The target is replication factor A protein 3 from a fungus of the family Ustilaginaceae, or possibly one domain of it. It is a subunit of a complex that binds single-stranded DNA. The site considered here spans a helix, neighboring strands and several loops, including the one at the start of the chain.

Target sequence: MEKPTPLINSSMLGQYVGQTVRIVGKVHKVTGNTLLMQTSDLGNVEIAMTPDSDVSSSTFVEVTGKVSDAGSSFQANQIREFTTVDCGHDVDLTLVENVVQISAAFPNLFSDST

The binder is a helical miniprotein of 77 residues, which starts with no confidently modelled position on the target.

Starting binder sequence: DDDEVDRLVKEAIDVIKKLLDEDDDEEEIDELIKEGRSLKKKIDRELDNVNDNKKLLLRQAKELLDAAIDFKEEEAQ

A model of the two together, with the target as the first chain:
Amino acid sequence: MEKPTPLINSSMLGQYVGQTVRIVGKVHKVTGNTLLMQTSDLGNVEIAMTPDSDVSSSTFVEVTGKVSDAGSSFQANQIREFTTVDCGHDVDLTLVENVVQISAAFPNLFSDST
Amino acid sequence: DDDEVDRLVKEAIDVIKKLLDEDDDEEEIDELIKEGRSLKKKIDRELDNVNDNKKLLLRQAKELLDAAIDFKEEEAQ
Repeated sequence: MEKPTPLINSSMLGQYVGQTVRIVGKVHKVTGNTLLMQTSDLGNVEIAMTPDSDVSSSTFVEVTGKVSDAGSSFQANQIREFTTVDCGHDVDLTLVENVVQISAAFPNLFSDST
Repeated sequence: DDDEVDRLVKEAIDVIKKLLDEDDDEEEIDELIKEGRSLKKKIDRELDNVNDNKKLLLRQAKELLDAAIDFKEEEAQ
């Protein structure tokens, strides 16, 4: 990956308006083309899905998308639904939050900036 | 295996924190780098064996671990 798309949580949306980000969370509800997702900080993010997205509630997904001007929703340019093949596996949001916090605390480790 | 992925991610976070915190003991830094490289190999093997919902955390942990190792290797030279 040339430059990593930042993995953020719901509290960081306002800092990334207009930028492409990754968010991991659990799907709470899908209504029309709107996805309500609980993120690693246990907040909620509304995601505007593309019409051909098929996301089920109670699954964990990684959403890649651009943060909207309102900072409370963004249009996803890619949605990856995690499908478990009879594994019963869930994503541990606490581990995701640890990754988010380390990435935010040590940005110099992952950028080419001086 | 859920436990194996969680364990590998937790170990990677621990090694990263120790590497970034350790400035004075070159022997400890060398041991942590070796531990980090071994852990990267374990993560790569596990990536071949897990479904897509586990790959996110493993890839992120590997990228962080790589960055921490590279950073400390340049300091140690």

Every structure and outcome below comes from a computer prediction, and none from a laboratory measurement. Each design adds one mutation to the template, meaning the best binder so far, and is compared with it.

## Design 1: Lys17 to Phe

Is the Lys17 to Phe variant predicted to be the better binder here?

Result: No, it is predicted to be worse. The mutation puts an aromatic ring in place of a flexible, charged side chain in the binder's first helix. Neither version has a reliable placement on the target, so contacts cannot explain the decline. Lys17 stays.

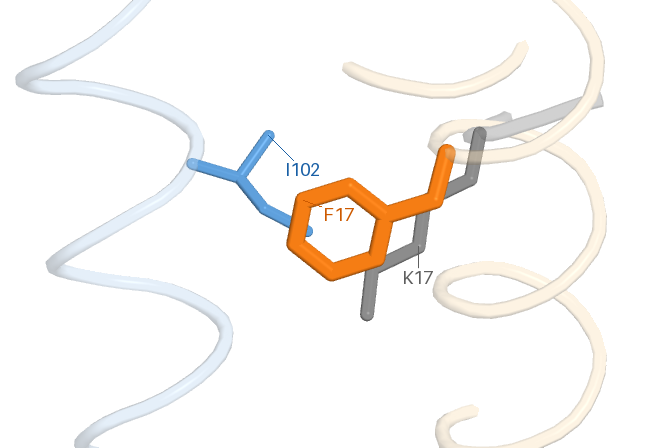
Binder Lys17 to Phe is shown with target Ile102, with the old side chain in gray, the new one in orange and the target in blue. Throughout, dashed lines are the polar contacts of just the one model drawn; a bond that most other predictions lack is treated as absent in the text.

## Design 2: Lys10 to Asp

Does Lys10 to Asp make this a better binder?

Result: No, predicted binding is about the same. This reverses a charge in the first helix, but the binder's position is uncertain both before and after, so we learn little about the local chemistry. The template keeps Lys10.

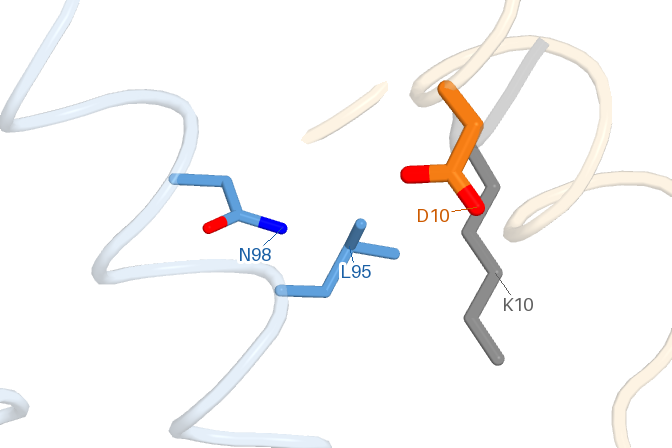
Binder Lys10 to Asp is shown with target Leu95 and Asn98.

## Design 3: Gln60 to Gly

What happens to binding of the target when the binder carries Gln60 to Gly?

Result: Predicted binding deteriorates. Again, there are no dependable contacts to compare. Glycine removes a side chain from the binder's third helix and tends to destabilize helices, and either effect might contribute. The mutation is dropped.

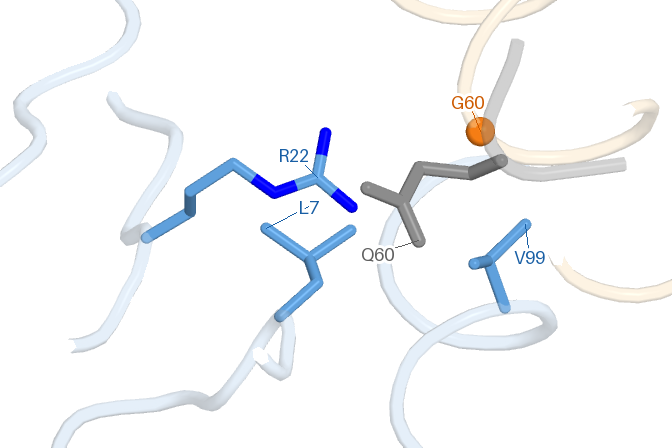
Binder Gln60 to Gly is shown with target Leu7, Arg22 and Val99.

## Design 4: Leu56 to Met

Is the Leu56 to Met variant predicted to bind better?

Result: Yes, it is predicted to be better. The binder now settles into a confident position, with Met56 of its third helix resting against Val24 and Glu62 on the target's strands. Methionine is hydrophobic like leucine, but longer and unbranched, which may help it fit this surface. This design becomes the template.

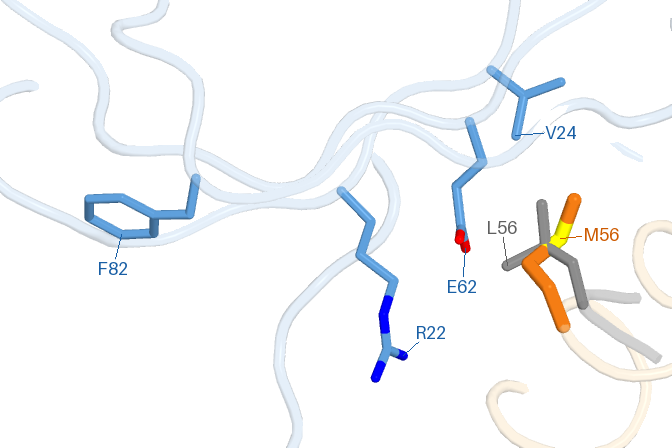
Binder Leu56 to Met is shown with target Arg22, Val24, Glu62 and Phe82.

## Design 5: Met56 to Lys

Does Met56 to Lys improve the binder?

Result: No, it is predicted to be far worse. Where methionine lay against target Val24 and Glu62, lysine leaves the whole binder without a reliable placement. A positive charge might seem a good match for Glu62, but burying it beside Val24 is probably costly. Met56 stays.

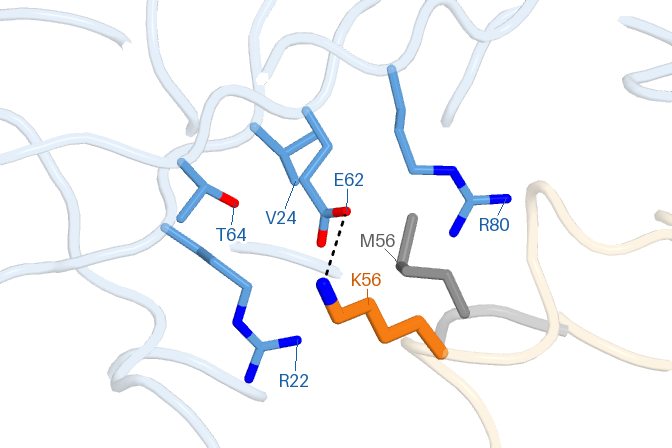
Binder Met56 to Lys is shown with target Arg22, Val24 and Glu62.

## Design 6: Lys17 to Arg

How does binding respond when the binder carries Lys17 to Arg?

Result: Predicted binding stays about level. In the template, Lys17 leans on Ile102 of the target's helix, while arginine only grazes Ile102 and Asn98. Unlike the earlier phenylalanine, both are long, flexible and positively charged, which may explain why they are interchangeable. Lys17 is retained.

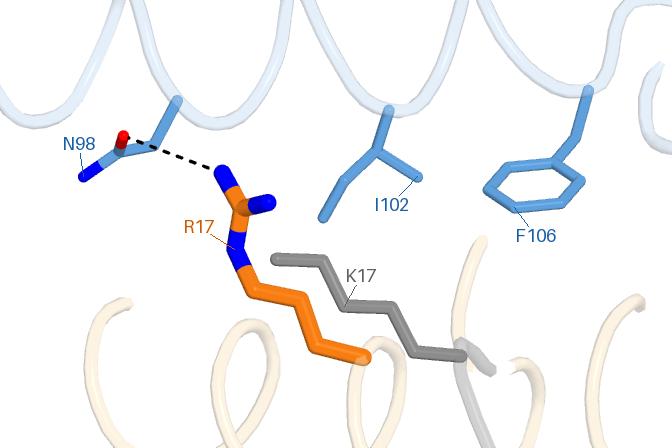
Binder Lys17 to Arg is shown with target Asn98, Ile102 and Phe106.

## Design 7: Lys54 to Leu

Is the Lys54 to Leu variant predicted to be the stronger binder?

Result: No, it is predicted to be weaker. Lys54, in the third helix, has no lasting contact with the target, yet with leucine the binder's position becomes uncertain. No lost side-chain contact accounts for this, so the effect may be indirect. The template is unchanged.

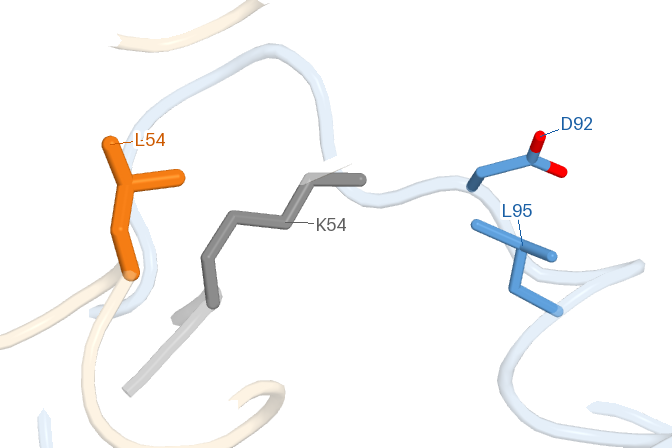
Binder Lys54 to Leu is shown with target Asp92 and Leu95.

## Design 8: Gln60 to His

Does Gln60 to His make this a better binder?

Result: Yes, the prediction says it does. Glutamine touches target Leu7 and Val99 and hydrogen bonds to Arg22. Histidine keeps the Leu7 contact, lies against Arg22 and hydrogen bonds to Glu62 instead. Its ring offers both a flat face and polar nitrogens, which seems to suit this mixed patch.

Elsewhere, binder Ile13 meets target Val99, and binder Asn53 meets target Gly88. His60 joins Met56 in the template.

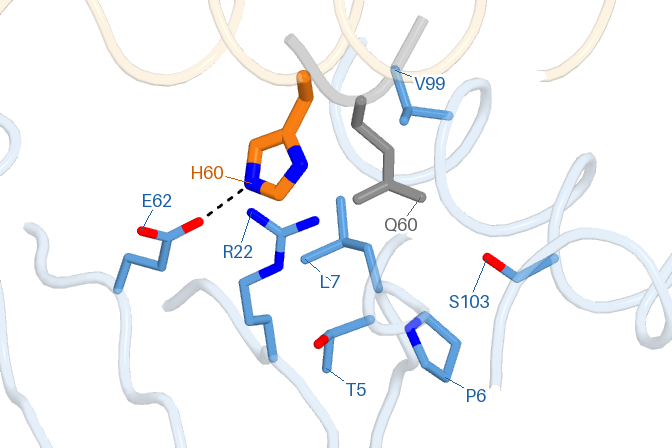
Binder Gln60 to His is shown with target Leu7, Arg22, Glu62 and Val99.

## Design 9: Lys10 to Arg

What happens to binding when the binder carries Lys10 to Arg?

Result: Predicted binding holds roughly steady. Both side chains rest on target Leu95, and arginine adds a salt bridge to target Asp92. Salt bridges exposed to water often contribute little, which could be the case here. Lys10 stays.

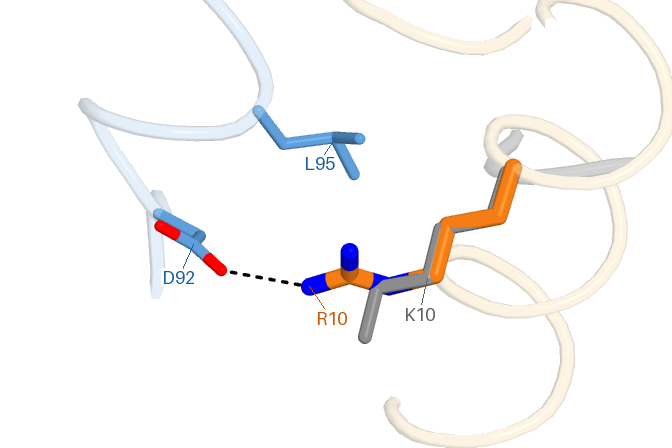
Binder Lys10 to Arg is shown with target Asp92 and Leu95.

## Design 10: Val9 to Trp

Is the Val9 to Trp variant predicted to be the better binder?

Result: No, it is predicted to be far worse. Valine, in the first helix, sits against target Leu95, whereas tryptophan reaches Val99. Binder Asp6 and Lys10 also lose Leu95, and binder Ile13 loses Val99, although His60 gains a hydrogen bond to target Arg22. The bulky ring probably pushes the first helix out of its close fit with the target's helix. Val9 is kept.

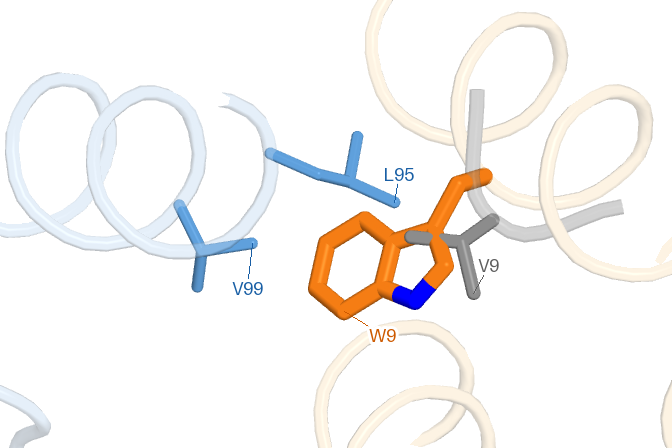
Binder Val9 to Trp is shown with target Leu95 and Val99.

## Design 11: His60 to Arg

Does His60 to Arg give a better binder?

Result: No, a worse one is predicted. Arginine hydrogen bonds to the backbone of target Thr5 and touches Pro6, Leu7, Val99 and Phe110. However, it gives up histidine's bond to Glu62 and brings a positive charge close to the target's Arg22. Binder Met56 also loses contact with target Glu62 and Val91. Repulsion and the disturbed packing likely outweigh the wider reach, and His60 stays.

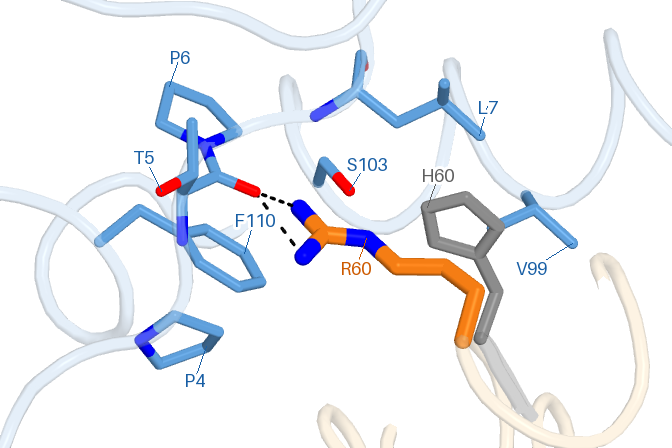
Binder His60 to Arg is shown with target Thr5, Pro6, Leu7, Val99 and Phe110.

## Design 12: Asn53 to Asp

What becomes of binding when the binder carries Asn53 to Asp?

Result: Predicted binding is essentially unchanged. Asparagine, in the third helix, touches target Cys87 and Gly88, while aspartate keeps only Gly88. The two have nearly the same shape, and the added charge appears to be tolerated. The template retains Asn53.

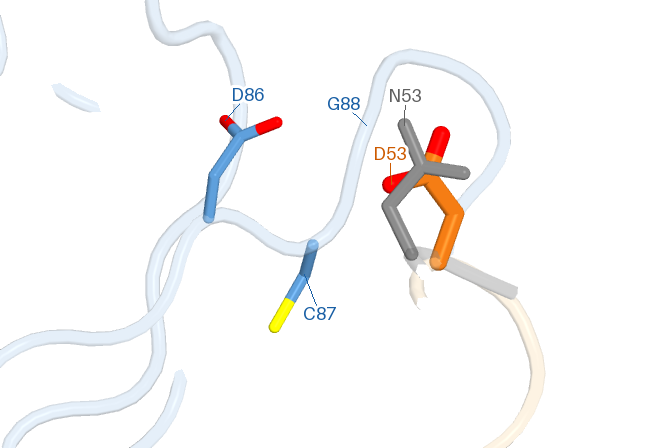
Binder Asn53 to Asp is shown with target Asp86, Cys87 and Gly88.

## Design 13: Ile16 to Val

Is the Ile16 to Val variant predicted to bind better?

Result: Yes, it is predicted to be better. Isoleucine presses against target Ile102, which the shorter valine only brushes. Meanwhile, binder Asn53, Leu64 and Ala67 gain contacts with target Asp86, Val99 and Phe110, respectively, and binder Ile13 loses Val99. Trimming the first helix here may let the third helix settle closer to the target. Val16 enters the template.

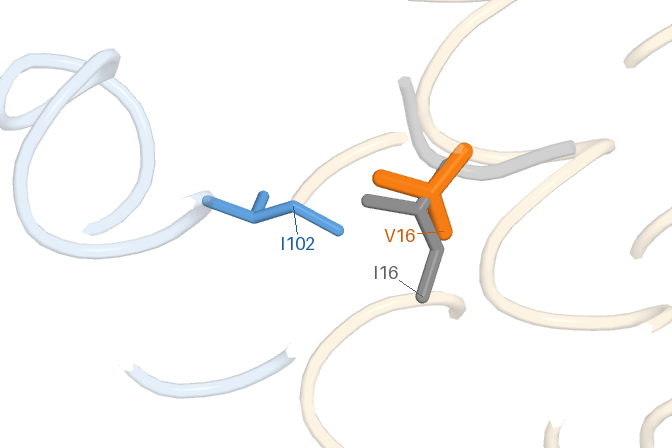
Binder Ile16 to Val is shown with target Ile102.

## Design 14: Leu64 to Ile

Does Leu64 to Ile improve this binder?

Result: No, it is predicted to be no different. Leucine, in the third helix, contacts target Val99, Ile102 and Phe110, and isoleucine keeps all but Ile102. Binder Ile13 regains target Val99, while binder Ala67 loses Phe110. This nonpolar patch seems to accept either shape. Leu64 stays.

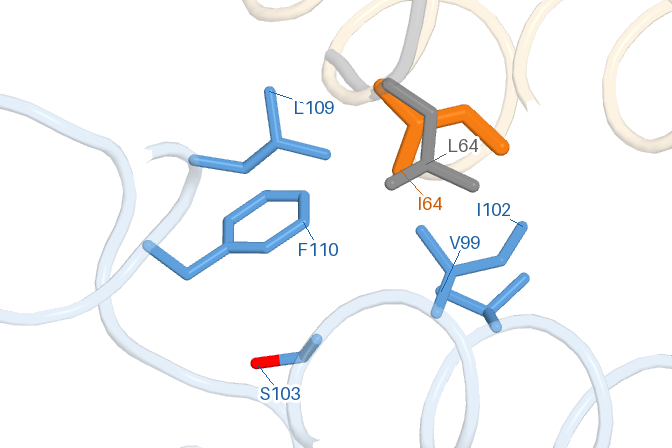
Binder Leu64 to Ile is shown with target Val99, Ile102 and Phe110.

## Design 15: Ala68 to Ile

What happens to binding when the binder carries Ala68 to Ile?

Result: Predicted binding stays about level. Alanine, in the third helix, hardly reaches target Leu109. Isoleucine makes a fuller contact, but binder Leu20 loses its own contact with that residue, so the mutation seems to trade one for the other. Ala68 is kept.

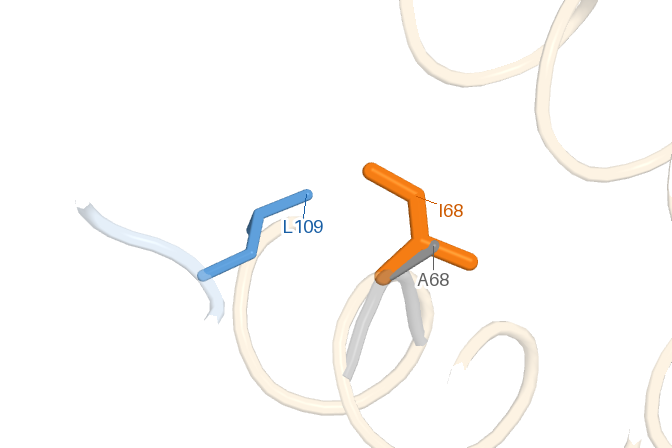
Binder Ala68 to Ile is shown with target Leu109.

## Design 16: Leu57 to Gln

Is the Leu57 to Gln variant predicted to be the stronger binder?

Result: No, it is predicted to be weaker. Leucine, in the third helix, nestles against target Leu95 and Val96. Glutamine exchanges these contacts for a hydrogen bond to the backbone of target Asp92. Binder Asp6 moves away from target Leu95 and the like-charged Asp92, and binder His60 loses Arg22. The polar bond is probably a poor substitute for hydrophobic packing, and Leu57 stays.

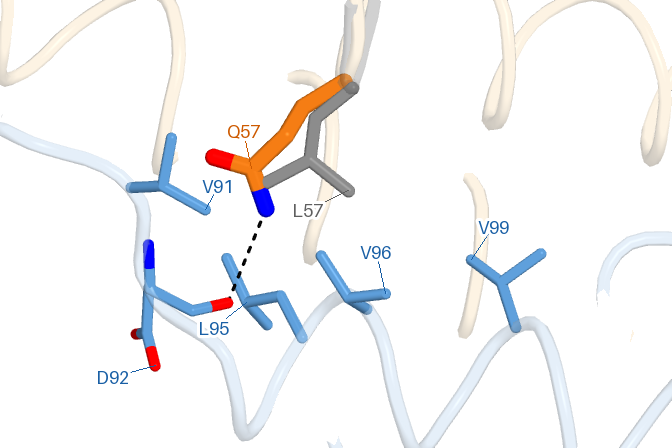
Binder Leu57 to Gln is shown with target Asp92, Leu95 and Val96.

## Design 17: Glu63 to Tyr

Does Glu63 to Tyr make this a better binder?

Result: No, a far worse one is predicted. Glutamate, in the third helix, touches target Pro4 and forms a salt bridge with Arg22. Tyrosine contacts Met1, Pro4 and Phe110 but cannot supply that charge. Binder Met56 also loses target Cys87 and Val91, and binder Leu64 loses Val99. Both the missing salt bridge and the added bulk may be responsible. The template keeps Glu63.

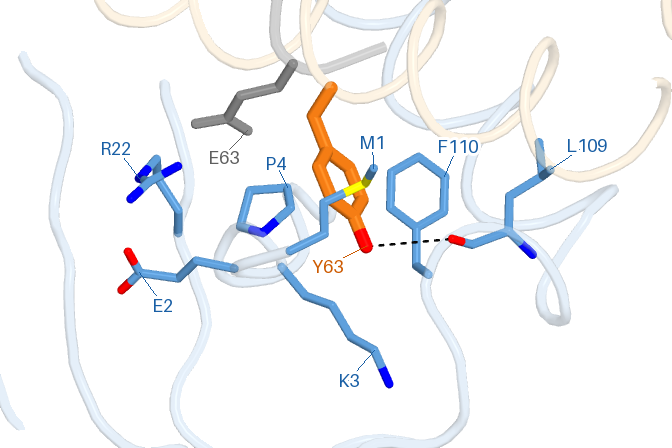
Binder Glu63 to Tyr is shown with target Met1, Pro4, Arg22 and Phe110.

## Design 18: Leu8 to Ile

How does binding respond when the binder carries Leu8 to Ile?

Result: Predicted binding improves. Neither side chain, in the first helix, makes a lasting contact with the target, so the effect is presumably indirect. Binder Asn53 leaves target Asp86 and gains a backbone-to-backbone hydrogen bond with Cys87, along with a bond to the backbone of His89.

Binder Asp2 moves away from the like-charged target Asp90, although binder Asp52 approaches Asp86 and binder Ile13 loses Ile102. A subtle shift in how the binder's helices pack may allow the new hydrogen bonds. Ile8 is carried forward.

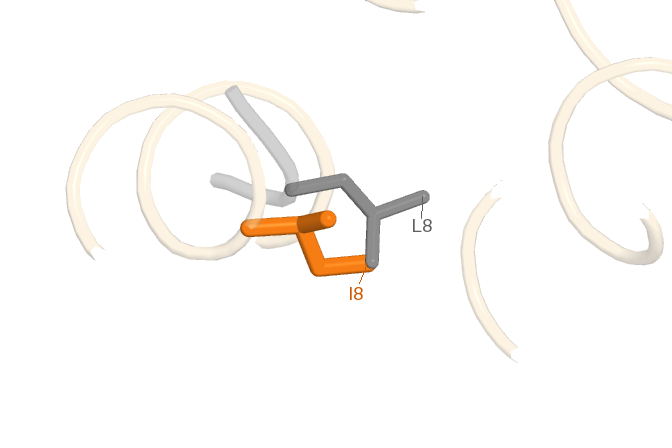
Binder Leu8 to Ile is shown with no target residue close enough to be drawn.

## The final binder

The best design overall is design 18, which combines Leu8 to Ile, Ile16 to Val, Leu56 to Met and Gln60 to His. It is predicted to bind far better than the starting sequence, with a confidently modelled interface.

Final binder sequence: DDDEVDRIVKEAIDVVKKLLDEDDDEEEIDELIKEGRSLKKKIDRELDNVNDNKKMLLRHAKELLDAAIDFKEEEAQ

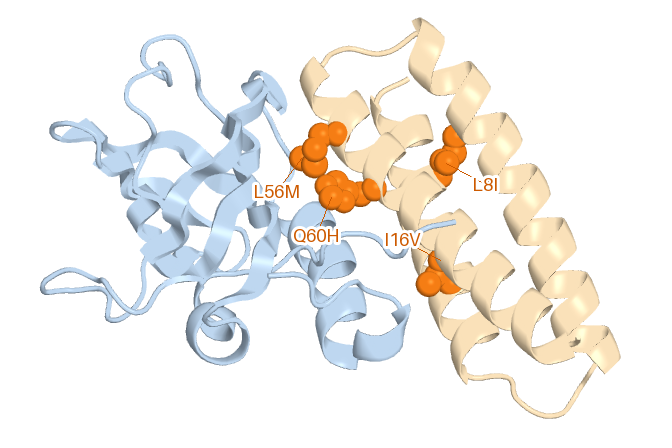
The final complex is shown with the target in pale blue, the binder in pale orange and the side chains that differ from the start as orange spheres.

## What this target wants

The predictions favor a binder whose third helix carries the core of the interface. Position 56 does best with a flexible, nonpolar methionine against target Val24, Cys87 and Val91, and position 57 favors a hydrophobic leucine against Leu95 and Val96. Position 60 favors histidine, which lies against target Arg22 and hydrogen bonds to Glu62, while position 63 favors glutamate paired with Arg22. Leucine or isoleucine at 64 covers the patch around target Phe110, and binder Asn53 bonds to the target's backbone at Cys87, His89 and Asp90.

Along the first helix, the predictions favor modest nonpolar side chains: valine at 9 and 16, and isoleucine at 8, away from the target. Lysine and arginine serve equally well at 10 and 17.

The models disfavor lysine at 56, glutamine at 57, glycine or arginine at 60, leucine at 54, and the aromatic rings tried at 9, 17 and 63. A new contact is often not enough to improve predicted binding, so judge each mutation by what the rest of the interface gains or loses with it.